Biochemist: The target is a GNAT family N-acetyltransferase: MLTRPDPFALPGRRRPDPSPAAVAALVECRKAKAAADLAEPEVAEMPGEPAVTAAGGEVRFVVRPRSLDDWRRWTQALGVHDAQGRAIGGALVARFTYRGVRARLVGEGVPALLGEALARGAR

The starting binder is a nanobody: DVQLVESGGGLVQPGGSLRLSCAASGFTSSIELMGWFRQAPGKEREFIGSIFIFNNITFYAVSEKGRFTISRDNSKNTLYLQMNSLRPEDTAVYYCAAIVSRGGPVYVKYWGQGTLVTVSS

Where does it sit?

Structural biologist: Against target helices bearing Leu68, Trp71, Leu114 and Leu118, and along the backbone from Asp82 to Gly85. Numbering is sequential along each chain, without an antibody scheme. All structures and outcomes here are computed, not measured.

Biochemist: How does the first trial fare, with arginine in place of the binder's Asn56 and aspartate in place of Arg102?

Structural biologist: About equally, by prediction, so the start remains the running best. In CDR2, Arg56 trades a hydrogen bond to target Asp82 for a salt bridge, apparently an even exchange. Position 102, in CDR3, has no lasting contact either way.

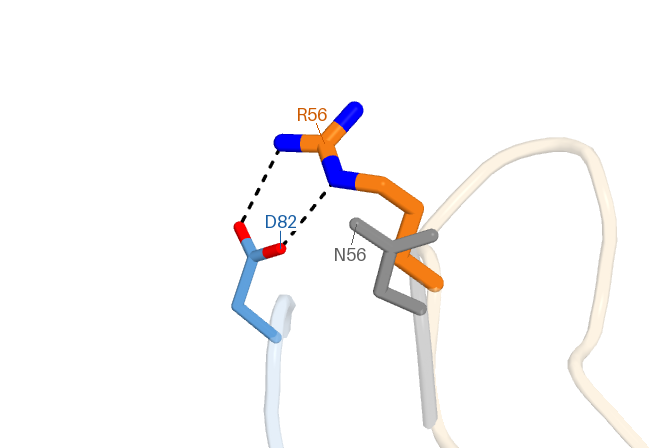
Arginine (orange) in place of Asn56 (gray), with target Asp82 (blue). These views use one predicted model apiece and draw its polar contacts as dashes; the description keeps to bonds found in a majority of the models.

Biochemist: Is tyrosine in place of Phe52, with glutamine in place of Asn55, an upgrade?

Structural biologist: No, it's a large predicted downgrade. Phe52 rests against target Leu68, Trp71 and Leu114, while Asn55 hydrogen-bonds to target Thr75. A hydroxyl may suit that greasy patch poorly, but the variant has no reliable pose to inspect.

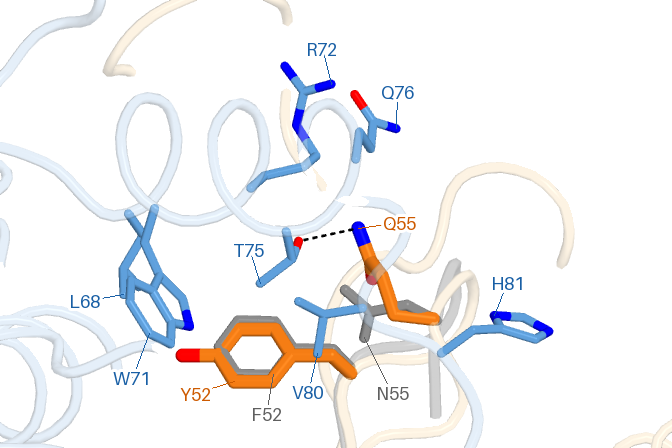
Tyrosine in place of Phe52 and glutamine in place of Asn55, with target Leu68, Trp71, Thr75 and His81.

Biochemist: True or false: tyrosine in place of Phe52, with glutamate in place of Arg102, changes binding very little.

Structural biologist: False; predicted binding deteriorates, and the pose is again uncertain. Since the binder's Arg102 has no steady partner, suspicion falls on the tyrosine.

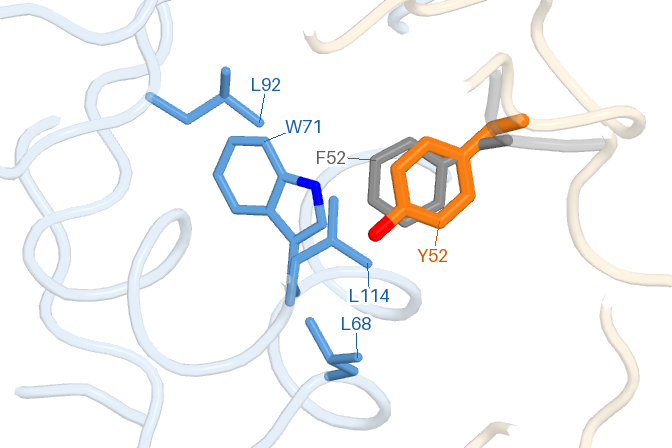
Tyrosine in place of Phe52, with target Leu68, Trp71, Leu92 and Leu114.

Biochemist: With tryptophan in place of Glu32 and lysine in place of Asn56, how does the binder compare?

Structural biologist: It is predicted to bind comparably, so neither mutation is kept. In CDR1, Trp32 exchanges a salt bridge with target Arg72 for packing against Leu68, Asp69 and Arg72. Lys56 touches target Asp82 without the old hydrogen bond. Added packing may offset the lost polar contacts.

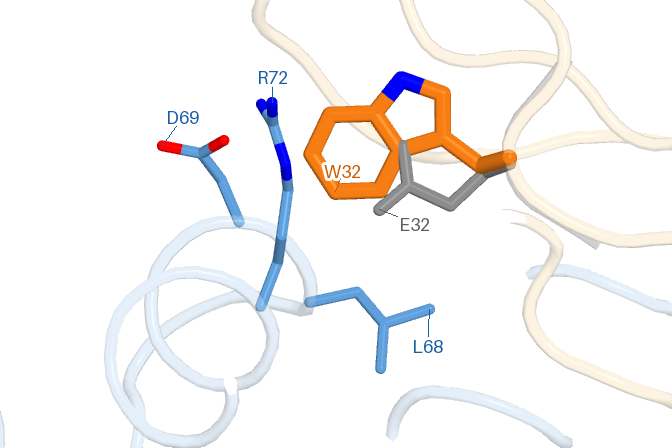
Tryptophan in place of Glu32, with target Leu68, Asp69 and Arg72.

Biochemist: Classify binding with leucine in place of Phe54 and alanine in place of Val106: increased, decreased or unchanged?

Structural biologist: Decreased, in the prediction. Phe54 lies against target Arg72 and Gln76, and Val106 against target Leu68 and Ala117. Shrinking both may cost packing, but there is no dependable pose, and neither can be singled out.

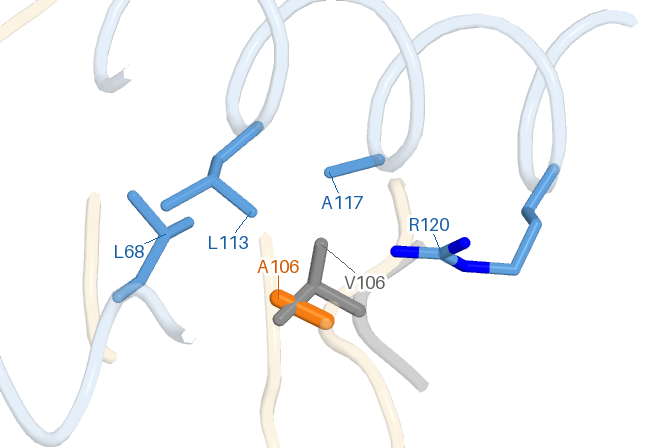
Alanine in place of Val106, with target Leu68, Leu113, Ala117 and Arg120.

Biochemist: If the binder carried glycine in place of Asn55 and proline in place of Lys109, would binding get stronger?

Structural biologist: Yes, it is expected to, and this becomes the running best. Gly55 gives up contacts with target Thr75 and His81 but keeps the backbone hydrogen bond to Asp82. Where Lys109 had no steady contact, Pro109 in CDR3 meets target Leu118, Arg120 and Gly121. The pose shifts too, bringing the binder's Phe52 onto target Leu92. Either glycine's flexibility or proline's packing could be responsible.

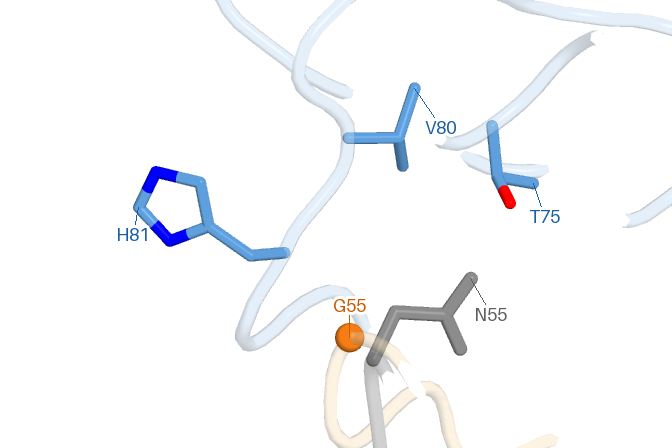
Glycine in place of Asn55, with target Thr75, Val80 and His81.

Biochemist: How does histidine in place of Gly55, with tyrosine in place of Asn56, fare against that design?

Structural biologist: Far worse, by prediction, with no trustworthy pose. Both replaced residues hydrogen-bond to target Asp82, and two rings may crowd this close approach between the chains.

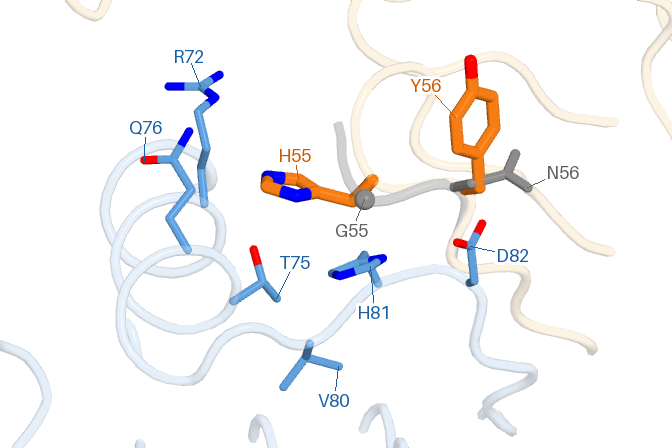
Histidine in place of Gly55 and tyrosine in place of Asn56, with target Thr75, Val80, His81 and Asp82.

Biochemist: Is phenylalanine in place of Leu33, with glycine in place of Pro105, an upgrade?

Structural biologist: Yes, a large predicted upgrade, and both are carried forward. Phe33 in CDR1 keeps leucine's contact with target Leu114, offering a broader surface. Pro105 had no stable contact, whereas the Gly105 backbone hydrogen-bonds to target Asp69, as the binder's Tyr107 now does. Fuller packing and a freer CDR3 may both contribute.

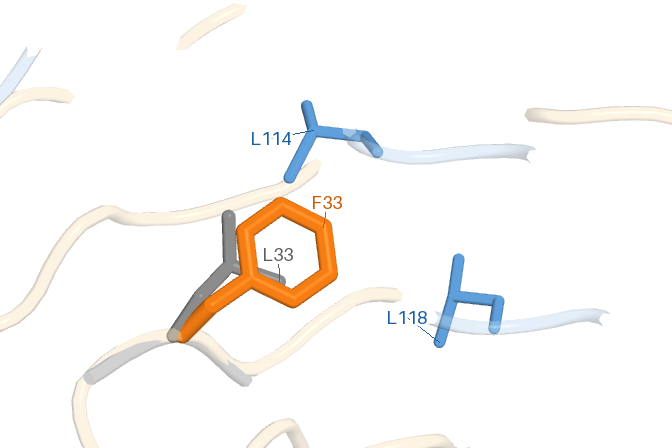
Phenylalanine in place of Leu33, with target Leu114 and Leu118.

Biochemist: True or false: leucine in place of Phe33, with serine in place of Asn56, changes binding very little.

Structural biologist: False; modelled binding deteriorates sharply. Leu33 still reaches target Leu114, but Ser56 only grazes target Asp82 and Ala83, where asparagine made hydrogen bonds. The binder's Phe59 also loses target Trp71, Arg86 and Val93. Either smaller side chain could be loosening the fit.

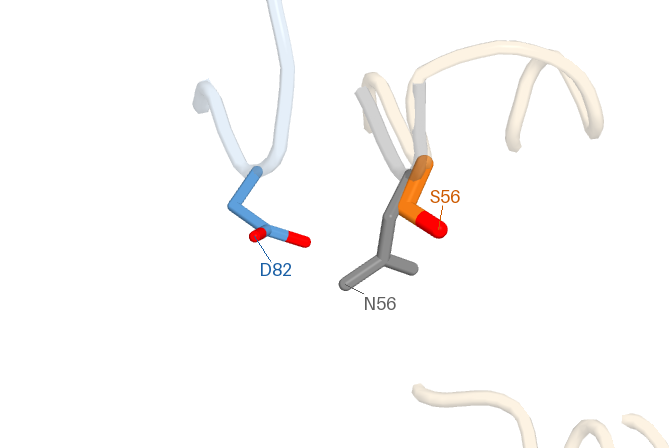
Serine in place of Asn56, with target Asp82.

Biochemist: With leucine in place of Phe52 and phenylalanine in place of Tyr107, how does the binder compare?

Structural biologist: Its computed binding is comparable, and the running best stands. Leu52 holds target Trp71 and Leu114, though not Leu92. Phe107 loses the hydrogen bonds to target Asp69 and Arg120 but still covers Leu68. Hydrophobic contact may be enough at both positions.

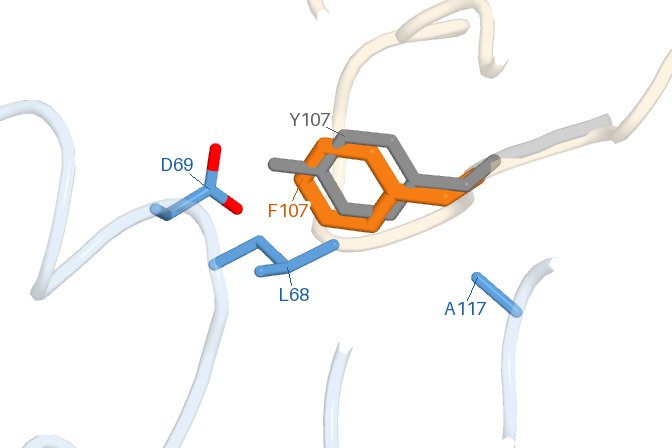
Phenylalanine in place of Tyr107, with target Leu68, Asp69 and Ala117.

Biochemist: How would you classify binding with proline in place of Gly105 and glutamate in place of Tyr107?

Structural biologist: As decreased, by prediction. Pro105 forfeits the backbone hydrogen bond to target Asp69. Glu107 gains a salt bridge with target Arg120, yet puts negative charge beside Leu68 and Asp69. That charge, or proline's rigid backbone, may outweigh the gain.

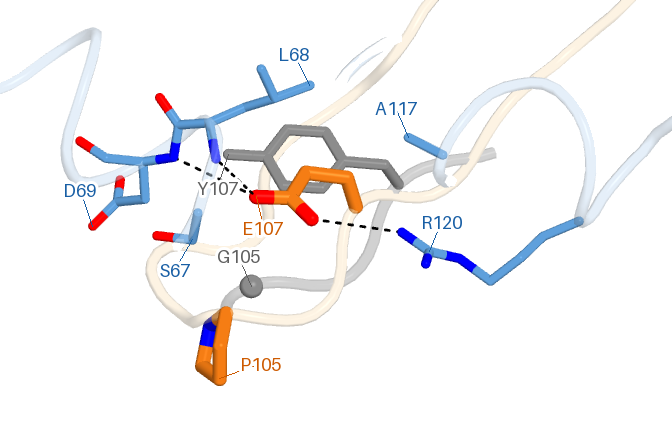
Proline in place of Gly105 and glutamate in place of Tyr107, with target Leu68, Asp69 and Arg120.

Biochemist: Would valine in place of Phe33 and phenylalanine in place of Pro109 strengthen binding?

Structural biologist: No, it is expected to weaken instead. Val33 still touches target Leu114, probably covering less of it. Phe109 retains target Ala117, Leu118 and Gly121 but loses Arg120. Both may fit this helix less snugly.

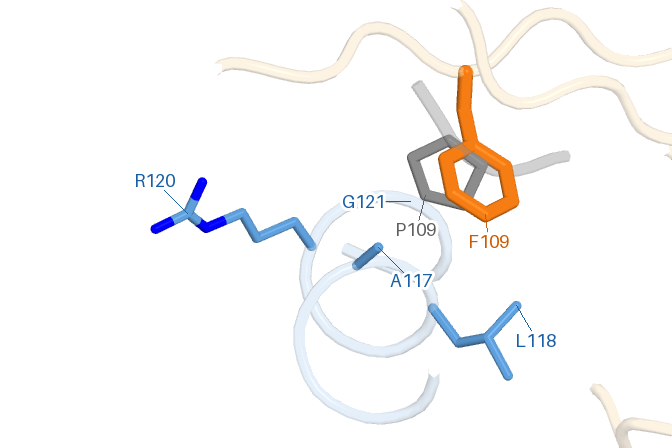
Phenylalanine in place of Pro109, with target Ala117, Leu118, Arg120 and Gly121.

Biochemist: How does histidine in place of Phe54, with leucine in place of Tyr107, fare?

Structural biologist: About equally in the prediction, so neither is adopted. His54 keeps target Arg72 but loses Gln76. Leu107 stays against target Leu68 without tyrosine's hydrogen bonds, again suggesting that they add little.

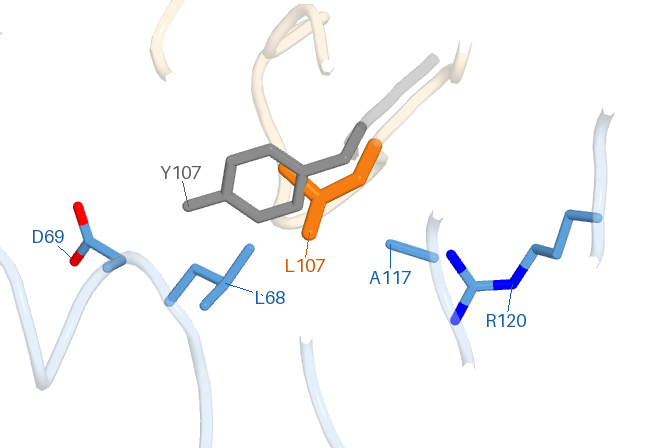
Leucine in place of Tyr107, with target Leu68, Asp69, Ala117 and Arg120.

Biochemist: Is glutamine in place of Ile57, with tryptophan in place of Pro109, an upgrade?

Structural biologist: No, it's a steep predicted downgrade. Ile57 nestles among target Thr75, Val80 and Ala83, where a polar amide may be unwelcome, and tryptophan may be too bulky for proline's spot by target Leu118. Without a credible pose, both ideas stay tentative.

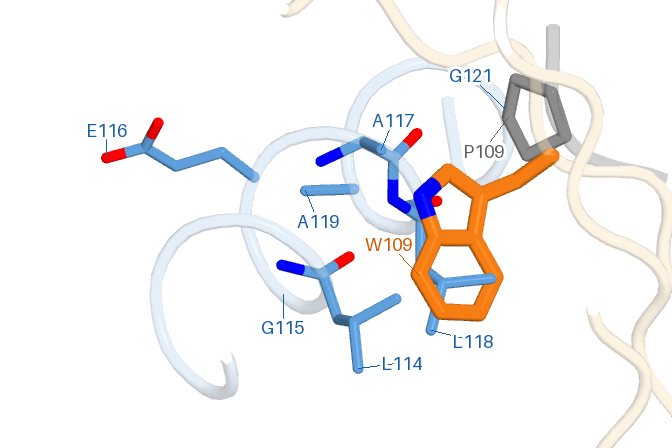
Tryptophan in place of Pro109, overlaid on the earlier design's pose, with target Leu114, Ala117, Leu118 and Gly121.

Biochemist: True or false: tryptophan in place of Phe33, with leucine in place of Phe54, changes binding very little.

Structural biologist: False; predicted binding improves, making this the running best. Trp33 spans target Leu118 as well as Leu114, while Leu54 preserves the contacts with target Arg72 and Gln76. The larger ring is a plausible cause, though no trial isolates it.

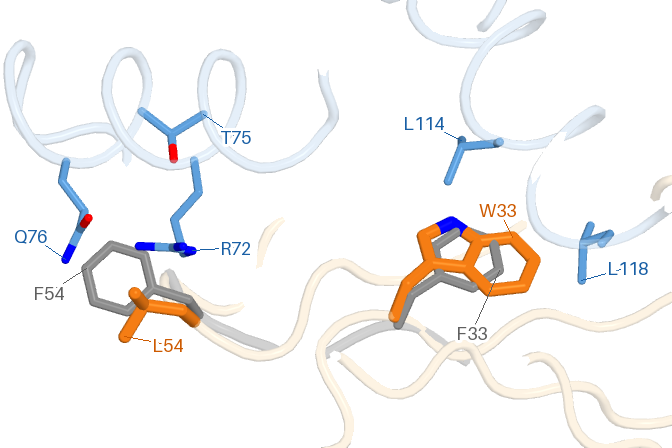
Tryptophan in place of Phe33 and leucine in place of Phe54, with target Arg72, Gln76, Leu114 and Leu118.

Biochemist: With leucine in place of both Gly55 and Phe59, how does the binder compare?

Structural biologist: It is predicted to bind worse. Leu55 adds contacts with target Thr75, Gln76, Val80 and His81. Leu59, also in CDR2, gains target Ala87 but loses Trp71, Gly85, Val93 and Ala94. Losing the ring's reach, or glycine's flexibility, may cost more than the new packing returns.

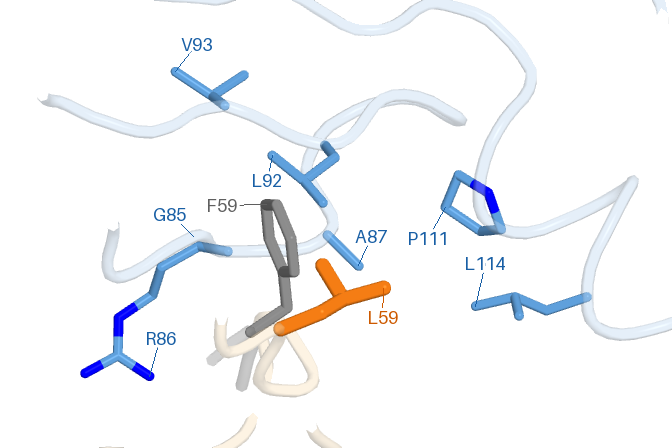
Leucine in place of Phe59, with target Gly85, Arg86, Ala87, Leu92 and Val93.

Biochemist: Which design is best overall?

Structural biologist: The one carrying Trp33, Leu54, Gly55, Gly105 and Pro109, predicted to bind far better than the start: DVQLVESGGGLVQPGGSLRLSCAASGFTSSIEWMGWFRQAPGKEREFIGSIFILGNITFYAVSEKGRFTISRDNSKNTLYLQMNSLRPEDTAVYYCAAIVSRGGGVYVPYWGQGTLVTVSS

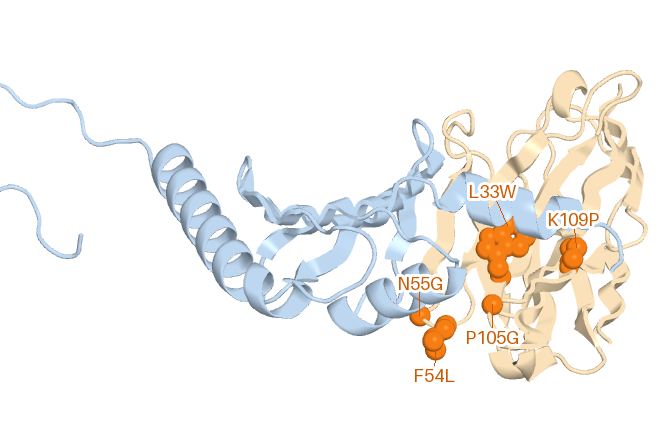
The final complex, target pale blue and binder pale orange, with side chains that differ from the start as orange spheres.

Biochemist: What does this target want from a binder?

Structural biologist: The predictions favor hydrophobic cover for target Leu114 and Leu118, from a large aromatic at binder position 33 and proline at 109. They also favor CDR2 pairing its backbone with the target's from Asp82 to Gly85. On the binder, that goes with glycine at 55, isoleucine at 57, phenylalanine at 59 and asparagine at 56, where arginine and lysine appear tolerated in the starting design. Glycine at 105 seems to let CDR3 reach target Asp69.

Binder positions 52 and 107 appear to need mainly hydrophobic contact, and 54 accepts several side chains. The predictions disfavor tyrosine at 52, smaller residues at 33, bulk at 55 or 109, serine or tyrosine at 56, glutamine at 57, and proline at 105 alongside glutamate at 107. Because the mutations come in pairs, each single-position preference remains an inference.